Researcher: The target is the Stage 0 sporulation protein A homolog from Eubacteriales: MSAGSVLIVCGKAEVARSMEAMLIKEGFYPVSCAHSANEARRQFFYIQPDLMIISTPLPDEPGIDLIFDAHEKTSAGIVVIARPDQLVNMQENLEKTGALILPKPINSLTLRQSARFALSVRNSMSQLKNERDDLKKRMNERKIIEQAKWLLVEKEMMSEPEALRHIQKKAMDLRLPQVQVAEEVIKKNK

The starting minibinder is: MTKVERAGYVLQMMLKVVIRLRRQDANVKKFVKLFEFFVKSFIKLVKAALASEDDLSEEDNKEFN

The two are predicted to dock like this:
Amino acid sequence: MSAGSVLIVCGKAEVARSMEAMLIKEGFYPVSCAHSANEARRQFFYIQPDLMIISTPLPDEPGIDLIFDAHEKTSAGIVVIARPDQLVNMQENLEKTGALILPKPINSLTLRQSARFALSVRNSMSQLKNERDDLKKRMNERKIIEQAKWLLVEKEMMSEPEALRHIQKKAMDLRLPQVQVAEEVIKKNK
Amino acid sequence: MTKVERAGYVLQMMLKVVIRLRRQDANVKKFVKLFEFFVKSFIKLVKAALASEDDLSEEDNKEFN
């Protein structure tokens, strides 16, 4: 099982190949390389990597704008490797992105640990989004059930408790979710 | 930056991310999972930073510039 897909953005092709080989050994697959910021933008449009490793500066730009683009347009975990004299600037500009910022030079052990950490953070954020989407779905389902109850009260001369019991009984009899029964009530009374 | 300073900086950045996530998400299980990862990384990176050059594996010590 793959640890995840990676896009390496590094202007030095020899360094990119070395990082690629190390990440493949660590269990990441597929691993792709881009050698400029504009090449990276073209690639992540199609690839949608799980992890991006960005070694700054890049030949066509310093890299901060690329990191914002990646944050906005992908769900990738982001690792940024920067010169020590740029770390404060990177931290200040990239704080909201959640990117993990690392100093050059970086050894293989540290890069491997940082890559797995960034992926763990990315996966945790994906789980948070799923939890919020589920809550939103349940709230919408309650809204639909309440609307159906109102229609039964208004159009079928039921009390609110009777309307609720009607939906519950019909859902039980048909072996359907209550929200689906409520949707049919709305459809029939509109 | 020395090897020790680089390792310390990396660990500080990881810790900042864990603390930020904890402040944004009350899910204790996710926090504990990320904190466990941080502790394991702390042990590995501190050991590597304090090891002599003779004690380090060639693979782990390989650097990227």

Modeller: The structures are computed, and every binding outcome is inferred from them rather than measured.

Researcher: In the binder's second helix, L34 rests against target S120 and V121, and F37 against target R116 and F117. What does L34R/F37I do?

Modeller: Predicted affinity decreases, and no reliable bound arrangement emerges. Arginine's charge may sit poorly beside target V121, but the two changes cannot be separated.

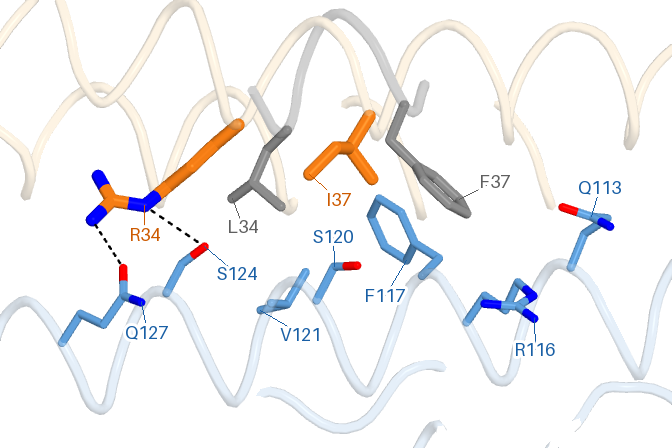
L34R/F37I near target R116, F117 and V121, with old side chains gray, new ones orange and target residues blue. Dashes in these pictures mark polar contacts in a single prediction; the text counts only contacts that most of the models share.

Researcher: In the first helix, binder M13 contacts target Q91, which binder K16 only grazes. What about M13W/K16N?

Modeller: Predicted binding is greatly reduced, and the binder's placement is uncertain. A rigid tryptophan may not fit where flexible methionine does.

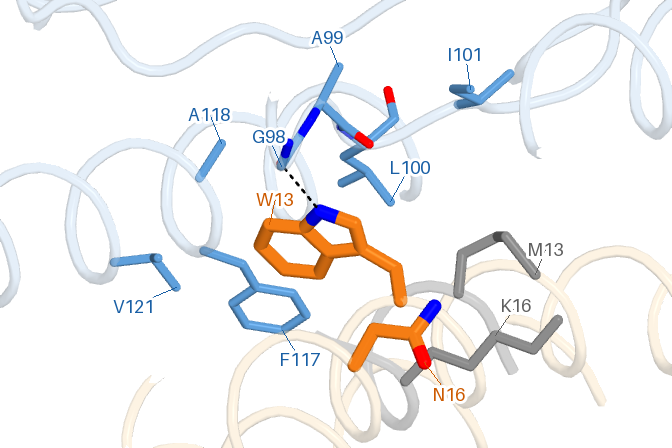
M13W/K16N near target L100, I101 and F117.

Researcher: Binder V17 lies against target F117 and V121, while F31, in the binder's second helix, has no lasting contact. How does V17I/F31L fare?

Modeller: Predicted affinity increases, making this the baseline. I17 keeps both partners and also reaches target L100. Its extra carbon plausibly fills out this hydrophobic patch, though F31L may contribute.

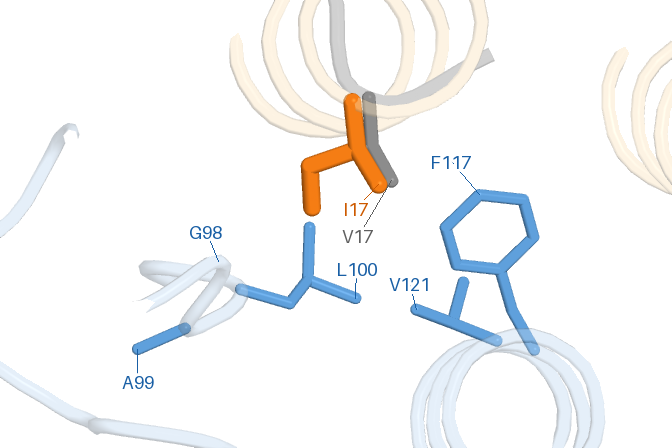
V17I beside target L100, F117 and V121.

Researcher: And V10F/E63T? Binder V10 touches target L102, P103 and T110, and E63, in the binder's tail, touches target P105 and N107.

Modeller: There is a large decrease in predicted affinity. F10 retains only target L102, and T63 only target N107. The ring may be too bulky here, although the tail change could also matter.

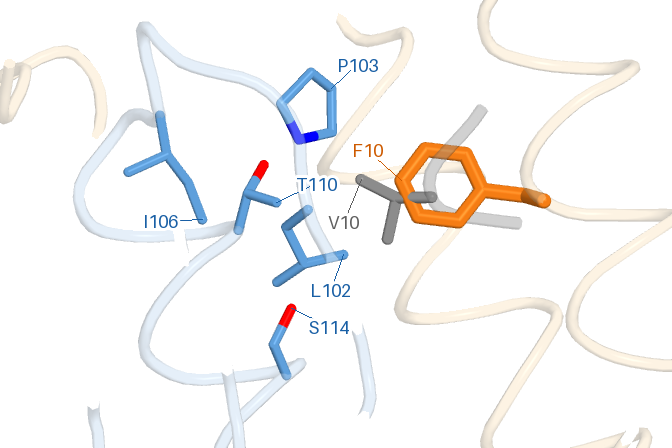
V10F beside target L102, P103 and T110.

Researcher: Binder F37 leans on target R116 and F117. In the tail, E59 pairs with target K25 and makes a backbone hydrogen bond to target S108. What happens with F37L/E59N?

Modeller: Predicted binding is sharply reduced, with no dependable model of the complex. Neutral asparagine cannot keep the salt bridge, which may be part of the cost.

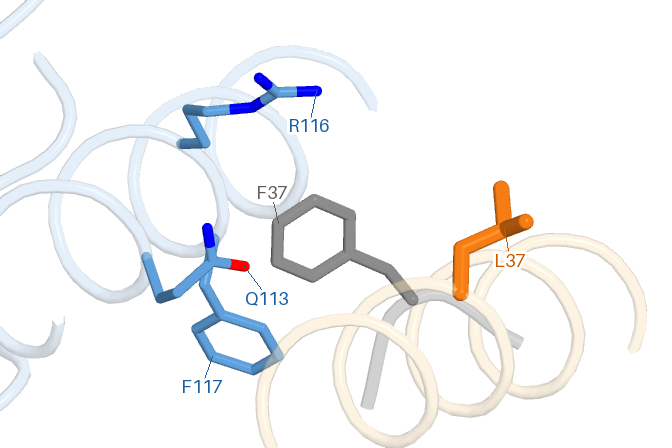
F37L overlaid on the earlier pose, near target R116 and F117.

Researcher: Q24, ending the binder's first helix, just brushes target L128 and R132. What does Q24I give?

Modeller: Predicted affinity decreases steeply, and the binding geometry is unresolved. Such faint contacts don't explain that; perhaps branched isoleucine disturbs the turn out of the helix.

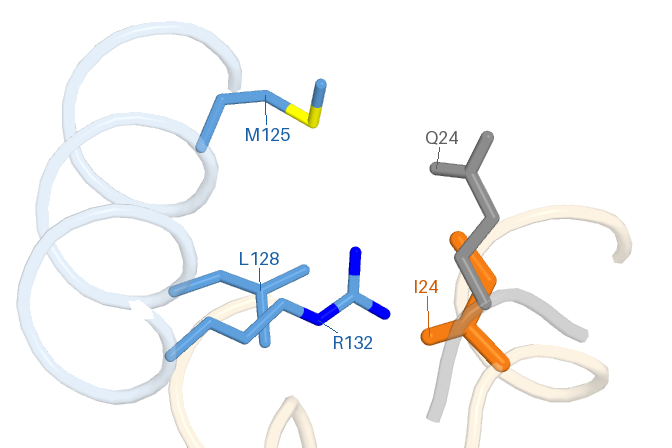
Q24I overlaid on the earlier pose, near target L128 and R132.

Researcher: Q24M/K44Y changes that glutamine along with second-helix K44, which skims target L109 and Q113. How does it compare?

Modeller: Predicted binding is much reduced, and the binder cannot be placed reliably. Both changes make peripheral polar positions more hydrophobic, possibly without burying them.

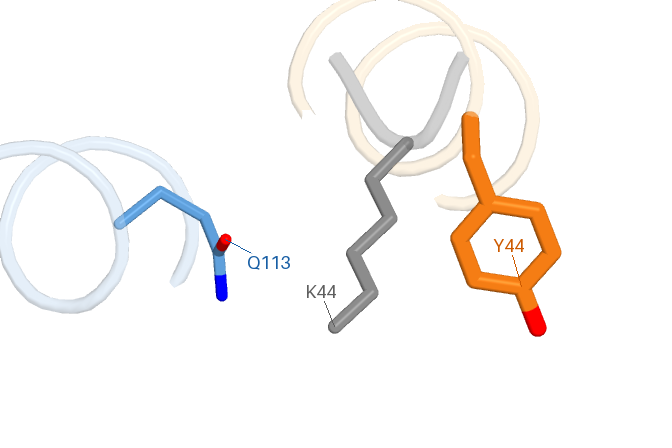
K44Y overlaid on the earlier pose, near target Q113.

Researcher: What about Q24S, at the same marginal contact with target L128 and R132?

Modeller: Predicted affinity decreases. S24 gains a backbone hydrogen bond to target R132, while binder Y9 loses target I101. The penalty is smaller than with isoleucine, suggesting that polarity helps, though serine does not match glutamine.

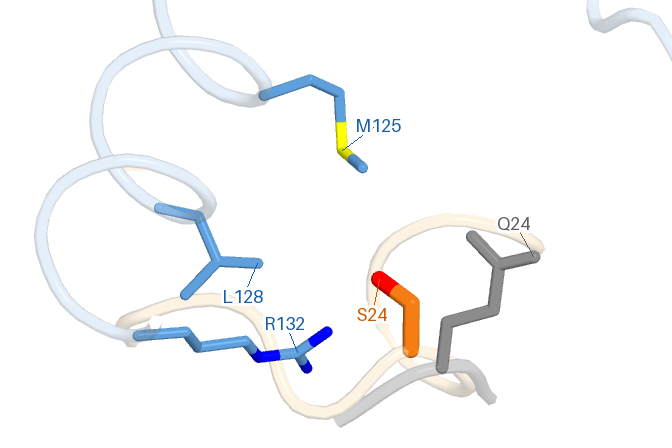
Q24S beside target M125, L128 and R132.

Researcher: Binder I17 nestles among target L100, F117 and V121, and binder F37 meets target R116 and F117. What does I17F/F37E do?

Modeller: It strongly reduces predicted binding and leaves no trustworthy pose. Phenylalanine may overfill the space that isoleucine occupies, but this design doesn't isolate it.

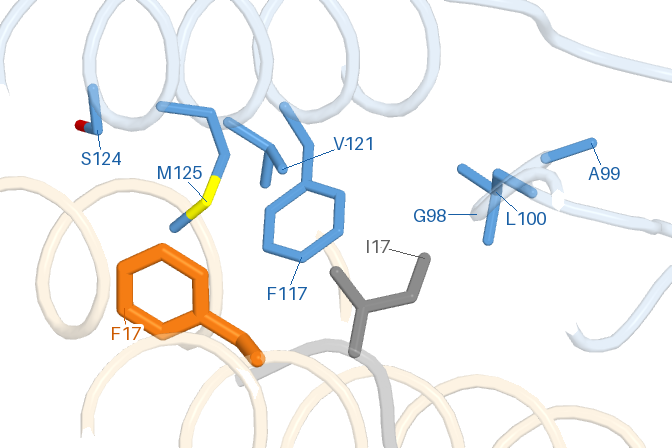
I17F beside target L100, F117 and V121.

Researcher: First-helix R20 touches target K96 and hydrogen-bonds to its backbone, while second-helix S41 hydrogen-bonds to target Q113. And R20D/S41T?

Modeller: Predicted affinity decreases greatly, with the new contacts uncertain. Aspartate lacks arginine's reach and hydrogen-bond donors, and threonine adds a methyl group beside the hydroxyl; either could hurt.

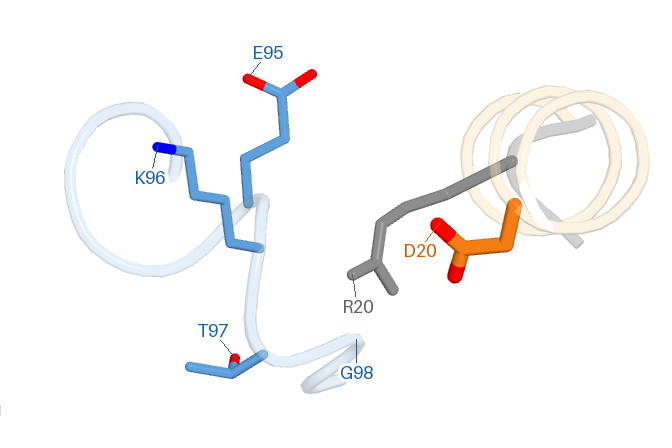
R20D overlaid on the earlier pose, near target E95 and K96.

Researcher: Binder K29, in the second helix, has no steady partner, and terminal N65 hardly meets target K12, K104 and P105. What comes of K29E/N65D?

Modeller: Predicted binding is heavily reduced, and no convincing complex appears. The old contacts offer little explanation, though the added negative charge might be unfavorable.

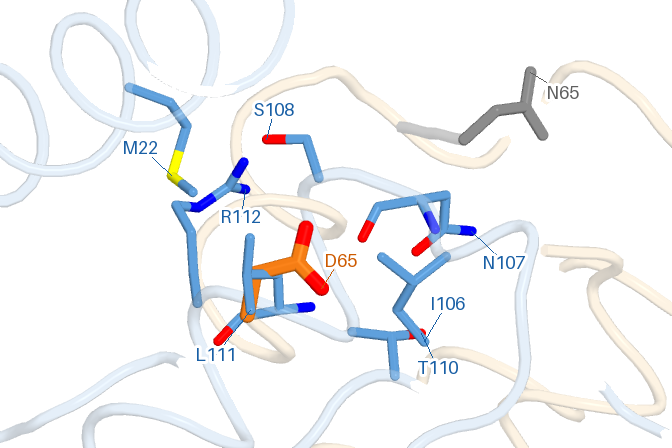
N65D overlaid on the earlier pose, near target I106, N107 and S108.

Researcher: D25, in the loop between the binder's helices, lightly touches target L128. How does D25G fare?

Modeller: Predicted affinity increases greatly, and this becomes the baseline. G25 only grazes target L128 and E131, and binder L21 loses target M125, so contacts don't account for the gain. Glycine may ease the turn, or help by removing a negative charge near target E131.

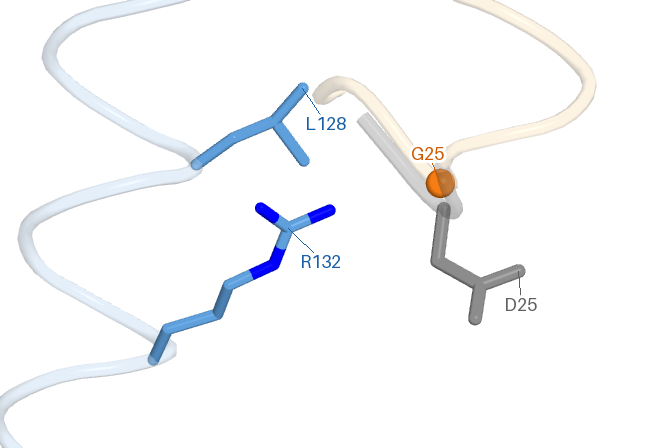
D25G near target L128 and R132.

Researcher: R6, in the binder's first helix, lies along target P103 and P105 and hydrogen-bonds to the latter's backbone. What about R6W?

Modeller: Predicted binding is far weaker. W6 contacts target L102 and P103 and bonds to the backbone of target I101, but the binder shifts, and its M1 loses target P84 and P103. The ring seems to gain its contacts at its neighbors' expense.

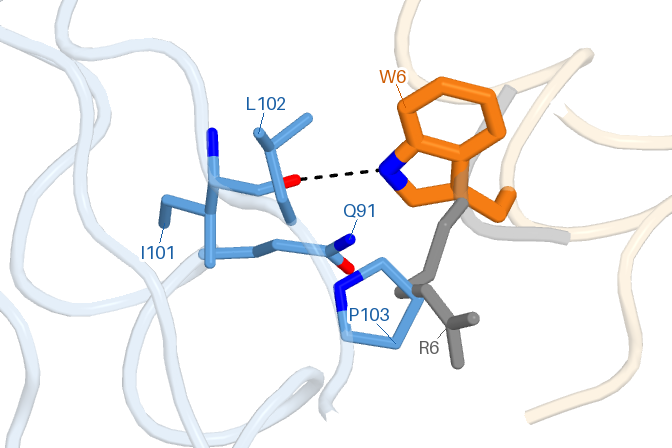
R6W near target I101, L102 and P103, with the old binder overlaid on the new pose.

Researcher: Binder M1 covers target P84, L87 and P103, and binder I17 spans target L100, F117 and V121. What does M1Q/I17V do?

Modeller: A large drop in predicted affinity follows. Q1 has no stable contact, and V17 no longer reaches target L100. Both changes give up hydrophobic packing, so they may share the blame.

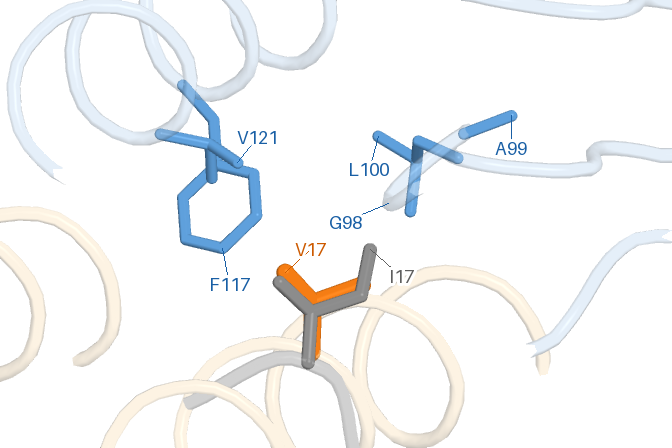
I17V beside target L100, F117 and V121.

Researcher: R6M/D60P changes the arginine at target P103 and P105, plus tail residue D60, which pairs with target R112 and holds target L109 through packing and a backbone hydrogen bond. The result?

Modeller: Predicted binding is severely reduced. M6 keeps only target P103, and P60 has no lasting partner. Methionine's side chain cannot donate a hydrogen bond, and proline lacks both charge and a backbone NH, so lost polar interactions are a likely cause.

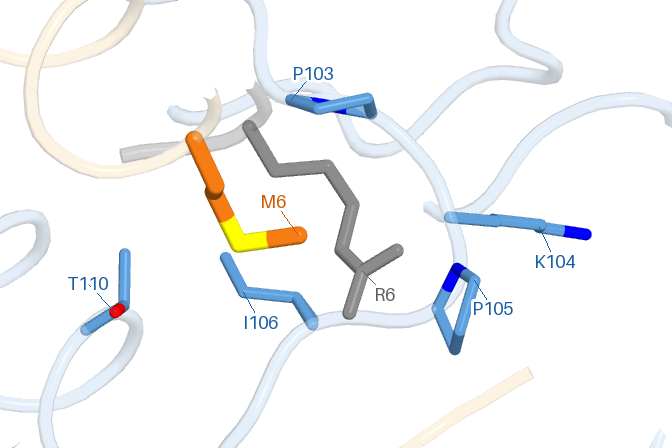
R6M beside target P103 and P105.

Researcher: Binder V10 contacts target L102, P103 and T110, and binder F37 now contacts target Q113, R116 and F117. How does V10T/F37E compare?

Modeller: Predicted binding is improved, and both changes join the baseline. T10 touches only target L102, while E37 forms a salt bridge with target R116 and binder L31 gains target F117. The charge pair may drive the gain, though neither change is isolated. This also suggests that bulk at binder positions 10 and 17 troubles the designs with phenylalanine there.

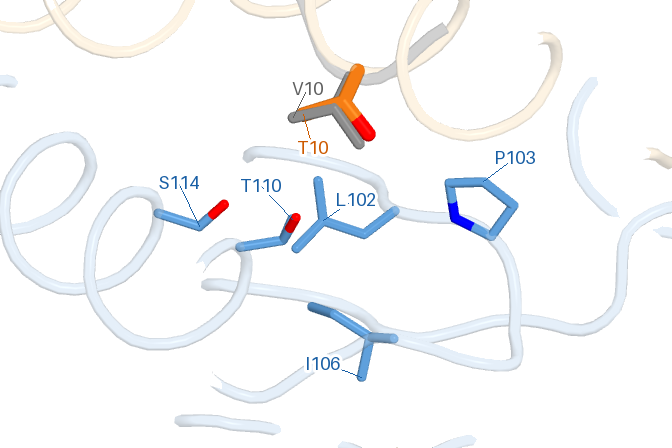
V10T beside target L102, P103 and T110.

Researcher: Which design is best overall?

Modeller: The one carrying V10T/V17I/D25G/F31L/F37E, with a confidently modelled interface and predicted binding far above the start: MTKVERAGYTLQMMLKIVIRLRRQGANVKKLVKLFEEFVKSFIKLVKAALASEDDLSEEDNKEFN

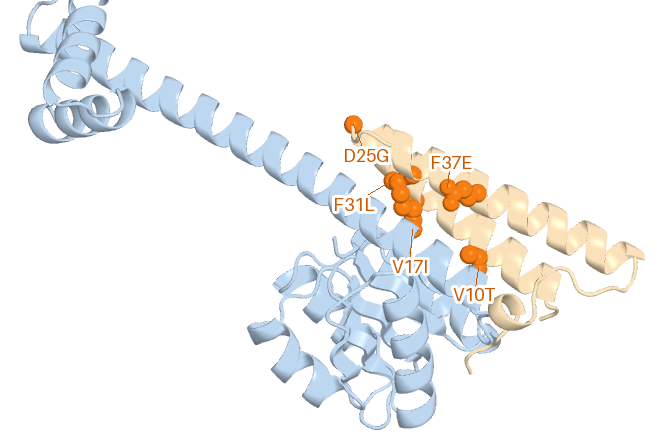
The final complex, with the target pale blue, the binder pale orange and side chains that differ from the start as orange spheres.

Researcher: What does this target want from a binder?

Modeller: The predictions favor moderately sized hydrophobic side chains around target L100, F117 and V121, supplied by binder M14, I17, L31 and L34. Binder M1 and Y9 cover target L87 and P103, R6 donates a hydrogen bond to the target backbone, and a small residue at position 10 meets target L102. In the tail, F64 settles against target M19, I106 and L111, with backbone hydrogen bonds alongside.

Around this packing, they favor acids facing the target's basic residues: binder E37, E59 and D60 pair with target R116, K25 and R112, respectively. Near the binder's turn, they prefer glutamine at 24 and glycine at 25.

They argue against tryptophan at binder position 6 and hydrophobic residues at 24. Aromatic rings at 10, 13 and 17 and proline at 60 also look best avoided, though that evidence comes from paired changes.